A leucine in an exposed strand of the target lay at the centre of this site, offering a binder both a hydrophobic side chain and backbone groups for hydrogen bonding. The target was a bacterial GIY-YIG domain-containing protein, and the binder was a nanobody. All structures and binding effects described here were computed rather than measured, and they may be mistaken.

Target: MQYYVYMLRSLKDNNLYVGISHNPSIRVTQHNAGKTSSTKSRRPFVLIYKELYPSRIEAREREKYLKSYAGSKEKMQILENIGV

Starting nanobody: QVQLQESGGGLVQAGGSLRLSCAASGRTSIINSMGWFRKAPGKEREFVAAINLVRDRTYYADSVKGRFAFSRDNAKNTVYLQMNSLKPEDTAVYYCVATDAAIASGDYESYFDYWGQGTQVTVSS

Residues are numbered sequentially along each chain, without an antibody numbering scheme. In the starting model, the binder's CDR3 loop ran alongside the target strand containing Lys50 and Leu52, while CDR2 reached the neighbouring helices. Each step mutated the running best, initially the starting nanobody, and was compared with it.

## Step 1: Asn32Lys and Tyr111Trp

With Asn32Lys in CDR1 and Tyr111Trp in CDR3, predicted binding improved greatly. Binder Asn32 had made no steady contact, whereas lysine rested against target Ile82, plausibly through its hydrocarbon stem. Tryptophan kept the tyrosine's contacts with target Gln2 and Leu52, extended its larger ring to Tyr53 and Pro54, and hydrogen-bonded to Gln2, while binder Ser110 lost its bond to that residue. This step alone could not divide the credit, and both mutations entered the running best.

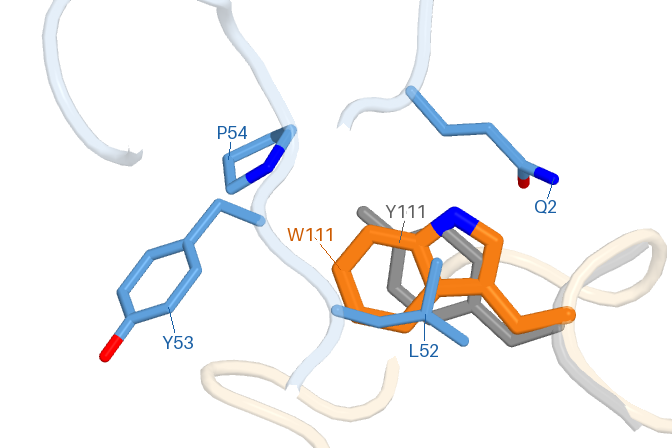
Tyr111Trp beside target Gln2, Leu52, Tyr53 and Pro54, with the old side chain gray, the new one orange and target residues blue. Throughout, dashed lines are the polar contacts of just the one model drawn; the description keeps to bonds found in a majority of the models.

## Step 2: Arg55Leu and Asp100Lys

Much weaker binding was computed for Arg55Leu in CDR2 with Asp100Lys in CDR3, and the variant could not be placed reliably on the target. Binder Arg55 had formed a salt bridge with target Glu74, despite the like charge of nearby Arg62, and binder Asp100 had paired with target Lys50. Leucine could form no such bridge, and lysine would probably repel Lys50.

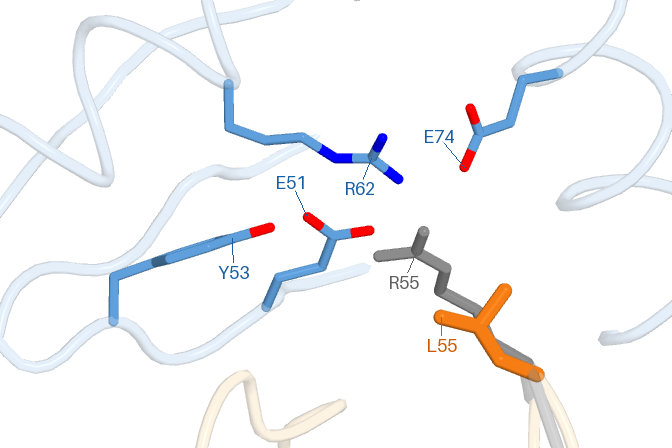
Arg55Leu laid onto the earlier pose, near target Glu51, Tyr53, Arg62 and Glu74.

## Step 3: Ala101Gly and Ser110Tyr

Once Ala101Gly and Ser110Tyr were introduced into CDR3, binding was expected to decrease. Alanine had nestled against target Lys50 and Leu52, which glycine only grazed. Tyrosine did more than the serine had, contacting target Met1 and Gln2 and hydrogen-bonding to the Met1 backbone. The lost methyl group and a more flexible loop may have outweighed that gain.

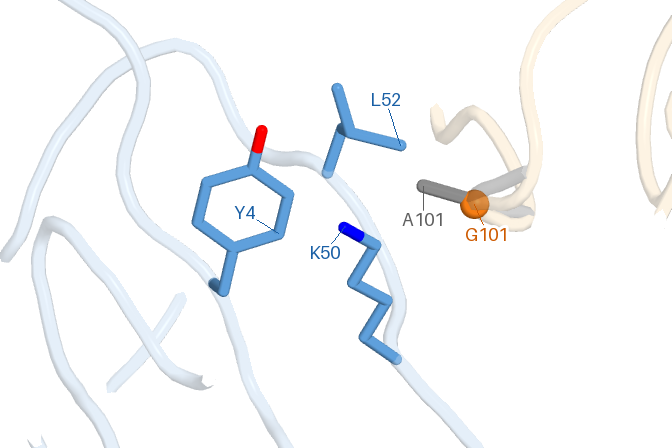
Ala101Gly beside target Tyr4, Lys50 and Leu52.

## Step 4: Ala102Asp and Ala104Lys

For this binder, Ala102Asp with Ala104Lys was predicted to hinder binding severely, leaving no dependable model of the complex. Both CDR3 alanines had bonded backbone to backbone with the target: Ala102 with Lys50 and Leu52, and Ala104 with Leu52. Ala102 had also lain against target Tyr49 and Glu51, and Ala104 against Tyr53. Larger, charged side chains probably disturbed this close pairing, with aspartate facing the like charge of Glu51.

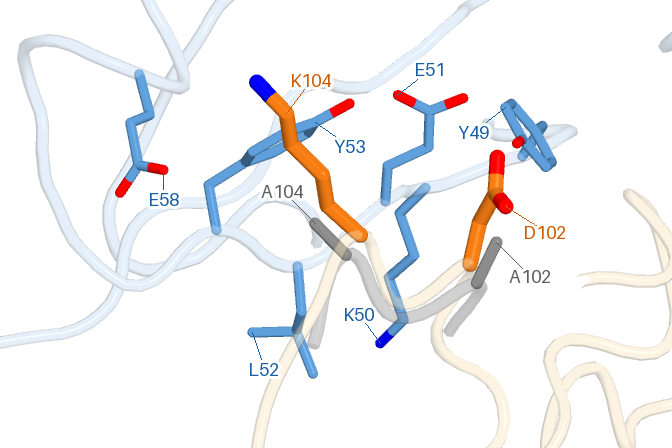
Ala102Asp and Ala104Lys laid onto the earlier pose, along target Tyr49 to Tyr53 and near Glu58.

## Step 5: Arg55Lys and Trp111Lys

Following Arg55Lys and Trp111Lys, the modelled complex showed badly impaired binding and an uncertain orientation. Lysine at binder position 55 preserved the charge that had paired with target Glu74, though with less reach. At position 111 it replaced a broad ring that had covered target Gln2, Leu52, Tyr53 and Pro54. That was the more drastic change chemically, but its effect was not isolated.

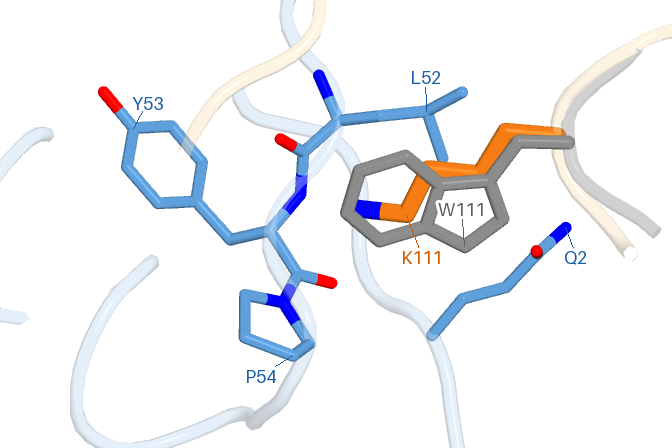
Trp111Lys laid onto the earlier pose, beside target Gln2, Leu52, Tyr53 and Pro54.

## Step 6: Ala102Lys and Ala104Val

With Ala102Lys and Ala104Val, predicted binding suffered heavily, and no trustworthy arrangement emerged. In principle, lysine could have complemented target Glu51, and valine could have suited the ring of target Tyr53. Since opposite charges at binder position 102 had now appeared in similarly poor variants, crowding of the paired backbones seemed a likelier cause than charge.

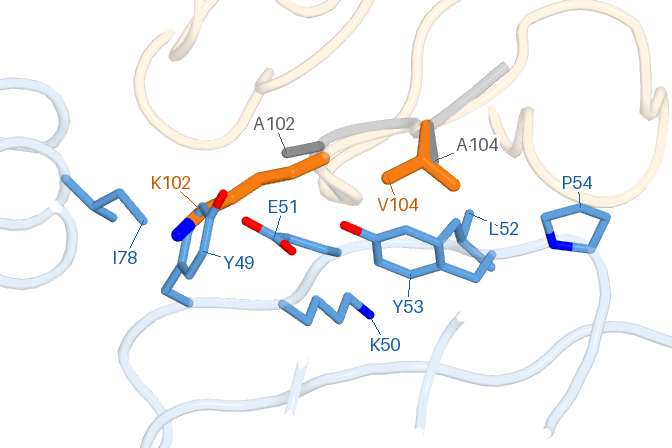
Ala102Lys and Ala104Val laid onto the earlier pose, along target Tyr49 to Pro54 and near Ile78.

## Step 7: Val54Phe and Ser110Val

Val54Phe in CDR2 with Ser110Val in CDR3 greatly weakened predicted binding and left the binder's placement unresolved. Binder Val54 had fitted among target Tyr49, Ile78 and Ile82, with its backbone hydrogen-bonded to Asn81, whereas Ser110 had only brushed target Gln2. Phenylalanine may have been too large for that hydrophobic patch, although the new valine could also have contributed.

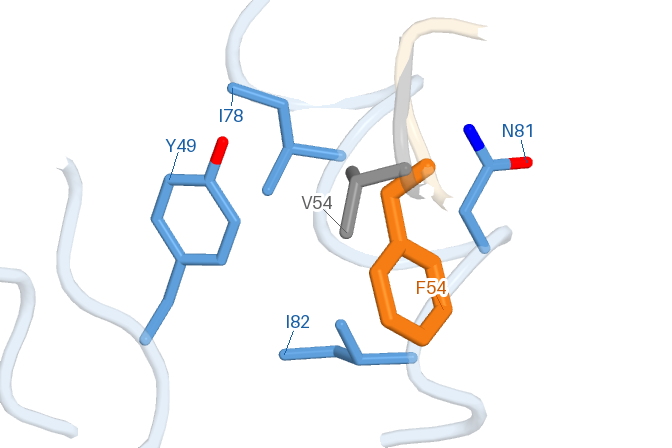
Val54Phe beside target Tyr49, Ile78, Asn81 and Ile82.

## Step 8: Asp100Leu and Tyr108Trp

The calculation for Asp100Leu and Tyr108Trp, both in CDR3, gave far weaker binding and no credible geometry. Leucine removed the charge that had paired with target Lys50, and tryptophan enlarged a ring that had rested on target Pro54. Either a lost salt bridge or a poorly fitting ring could have been responsible.

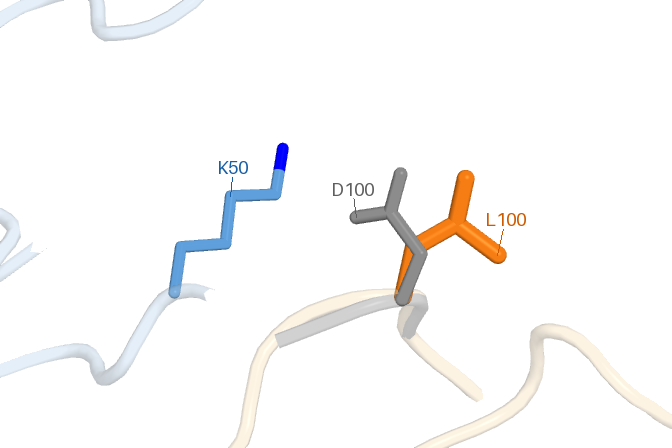
Asp100Leu laid onto the earlier pose, near target Lys50.

## Step 9: Asp100Asn and Ala104Met

In the Asp100Asn and Ala104Met variant, binding was expected to fall steeply. Asparagine reduced the salt bridge with target Lys50 to a hydrogen bond. Methionine touched target Glu51 as well as Tyr53, but the backbone bond from binder position 104 to target Leu52 disappeared. The extra side-chain contact apparently could not repay these polar losses.

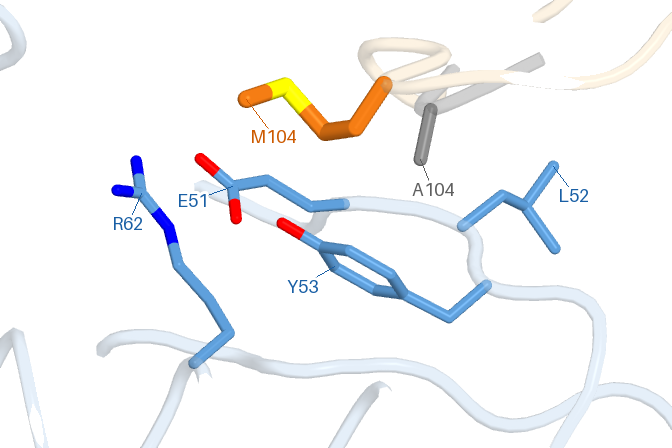
Ala104Met beside target Glu51, Leu52, Tyr53 and Arg62.

## Step 10: Ile103Lys

Ile103Lys in CDR3 was predicted to hinder binding greatly, and the binder's position became doubtful. The isoleucine had made only glancing contact with target Leu52, so direct contacts explained little. Lying between the residues that paired with the target strand, it may have supported the shape of the loop.

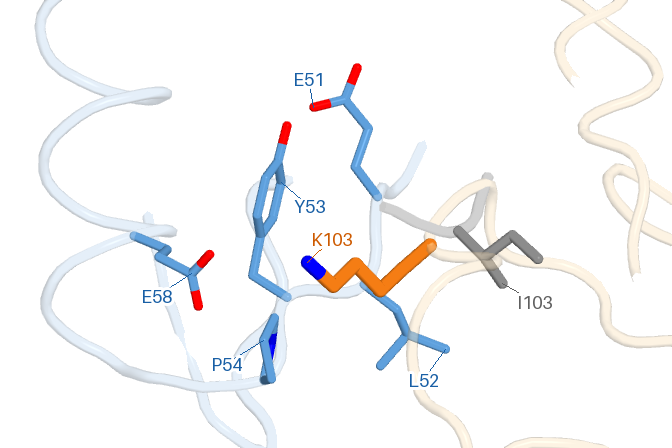
Ile103Lys laid onto the earlier pose, near target Glu51 to Pro54 and Glu58.

## Step 11: Ala104Ser

After Ala104Ser, the complex showed improved binding in the prediction. Serine preserved the alanine's backbone bond to target Leu52 and its contact with Tyr53, and added a side-chain hydrogen bond to the Leu52 backbone. Its hydroxyl was presumably small enough to reinforce the pairing without crowding it. Ser104 joined the running best.

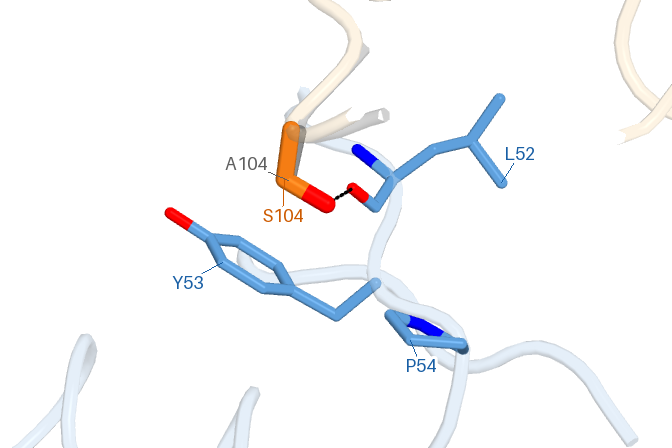
Ala104Ser beside target Leu52, Tyr53 and Pro54.

## Step 12: Ala101Thr and Ser104Thr

Under Ala101Thr and Ser104Thr, computed binding suffered markedly. Binder Thr101 added target Tyr4 and Glu51 to the alanine's contacts with Lys50 and Leu52. Thr104 kept the side-chain bond to target Leu52 and the contact with Tyr53 but lost the backbone-to-backbone bond, and binder Trp111 no longer lay against target Gln2. Branching close to the backbone, at either position, may have displaced the loop.

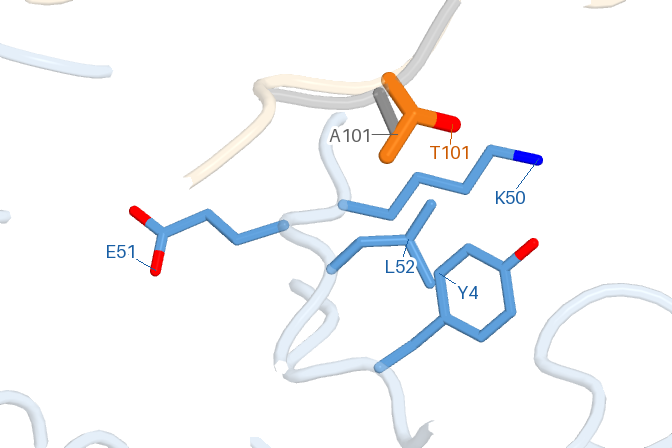
Ala101Thr beside target Tyr4, Lys50, Glu51 and Leu52.

## Step 13: Arg55Pro

Arg55Pro left predicted binding far weaker than in the running best. Proline gave up the salt bridge with target Glu74 and only skimmed Tyr49 and Glu51. Binder Val54 lost target Tyr49 and its backbone bond to Asn81, though it now leaned against that asparagine. Binder Lys32 lost target Ile82, while Ala101 gained Tyr4. These scattered changes suggested that proline's constrained backbone had reshaped CDR2.

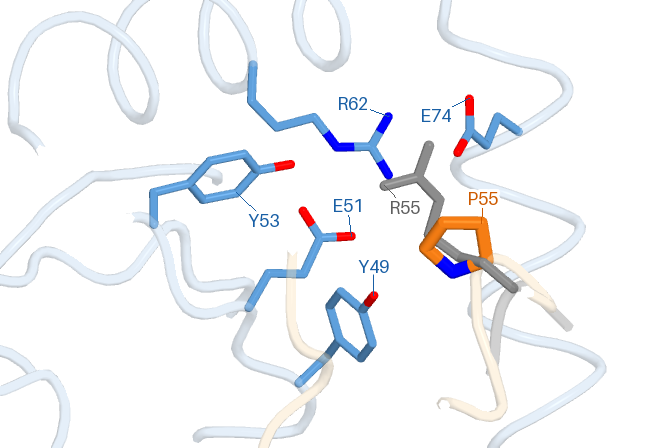
Arg55Pro near target Tyr49, Glu51, Tyr53, Arg62 and Glu74.

## Step 14: Asp107Glu and Phe112Tyr

Tighter binding was computed for Asp107Glu with Phe112Tyr. Neither CDR3 position touched the target steadily before or after, and the only new contact was between binder Ala101 and target Tyr4. A subtle adjustment of the loop was possible, but the contacts did not establish a cause. Both mutations were carried forward.

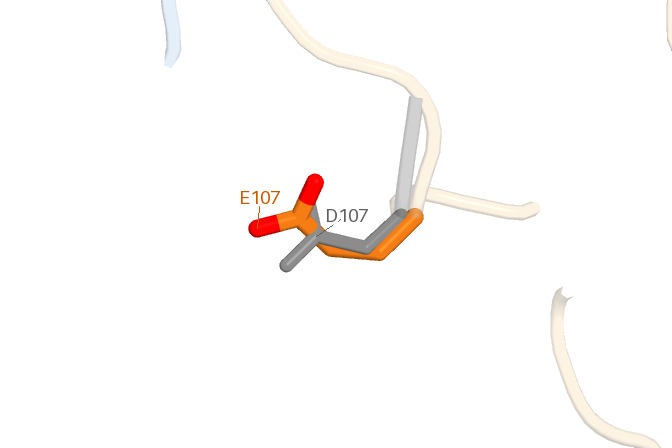
Asp107Glu, with no target residue close enough to be drawn.

## Step 15: Trp111Tyr

Once Trp111Tyr restored the original residue, binding was expected to decrease. Tyrosine retained target Gln2 and Leu52 but no longer reached Tyr53 or Pro54, and binder Ser110 regained its hydrogen bond to Gln2. This reversal isolated a benefit of tryptophan, probably its wider coverage, while leaving the contribution of binder Lys32 unknown.

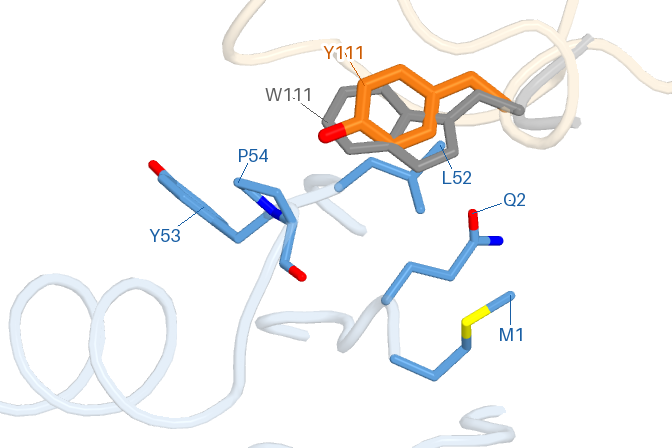
Trp111Tyr near target Met1, Gln2, Leu52, Tyr53 and Pro54.

## Step 16: Arg55Tyr

Arg55Tyr was predicted to be roughly neutral for binding. Tyrosine hydrogen-bonded to target Arg62 and Glu74, replacing both the salt bridge and the close approach of like charges. The loss and the relief may have balanced, which suggested that a positive charge was not essential here. The running best kept Arg55.

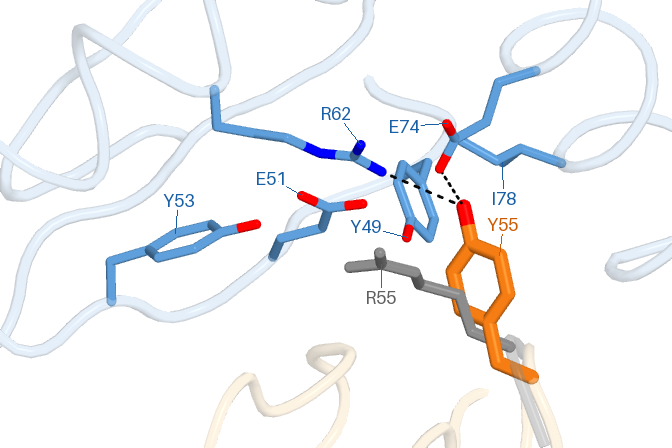
Arg55Tyr among target Tyr49, Glu51, Tyr53, Arg62, Glu74 and Ile78.

## Step 17: Ala102Leu

Following Ala102Leu, modelled binding was severely impaired. Leucine retained the alanine's contacts with target Tyr49 and Glu51 and its backbone bonds to Lys50 and Leu52. However, binder Val54 lost target Tyr49, and binder Ala101 lost Tyr4. The added bulk seemed to be accommodated at its neighbours' expense.

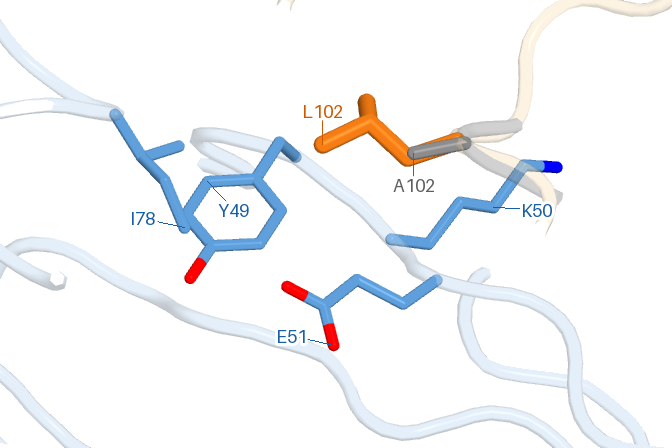
Ala102Leu beside target Tyr49, Lys50, Glu51 and Ile78.

## Step 18: Ser104Lys

With Ser104Lys, predicted binding suffered greatly. Lysine still touched target Tyr53, but it lost the serine's hydrogen bonds to Leu52 and brought a positive charge near target Arg62. Binder Arg55 and Ile103 settled closer to target Glu74 and Leu52, respectively, which apparently did not offset the disrupted pairing and likely repulsion.

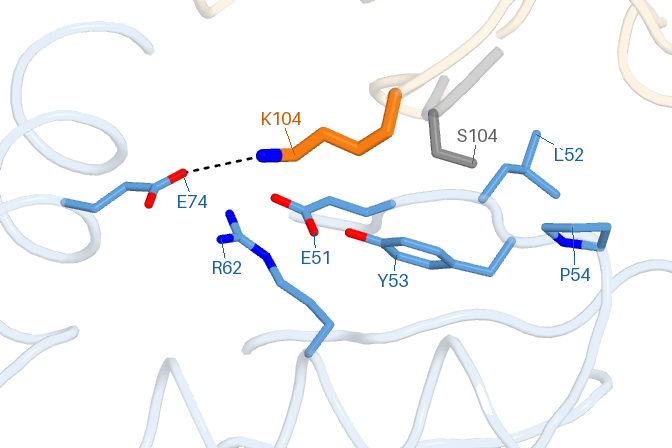
Ser104Lys near target Glu51 to Pro54, Arg62 and Glu74.

## The resulting design

The best design overall came from step 14 and carried Asn32Lys, Ala104Ser, Asp107Glu, Tyr111Trp and Phe112Tyr. It was predicted to bind far better than the starting nanobody, with a confidently modelled interface.

Final nanobody: QVQLQESGGGLVQAGGSLRLSCAASGRTSIIKSMGWFRKAPGKEREFVAAINLVRDRTYYADSVKGRFAFSRDNAKNTVYLQMNSLKPEDTAVYYCVATDAAISSGEYESWYDYWGQGTQVTVSS

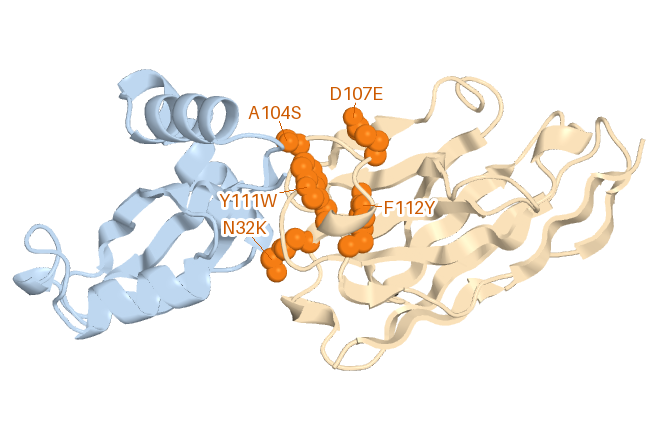
The whole final complex, with the target pale blue, the binder pale orange and side chains that differ from the start as orange spheres.

Above all, the predictions favored close backbone pairing with target Lys50 and Leu52, supported by small binder residues: alanine at 101 and 102, and serine at 104. They also favored tryptophan at binder position 111, spanning target Gln2, Leu52, Tyr53 and Pro54, and a long polar side chain at 55, arginine or tyrosine, reaching target Glu74. Isoleucine was preferred to lysine at 103, despite its slight contact.

The best model also set binder Asp100 against target Lys50, Val54 against Tyr49 and Ile82, Lys32 against Ile82, and Tyr108 against Pro54. These positions were changed only in pairs, so their individual preferences remained less certain, as did those of Glu107 and Tyr112.

The predictions argued against bulk or charge at binder positions 102 and 104, proline at 55 and, more tentatively, removing the negative charge at 100. For this target, they favored preserving the fit along the strand over adding side-chain contacts that disturbed it.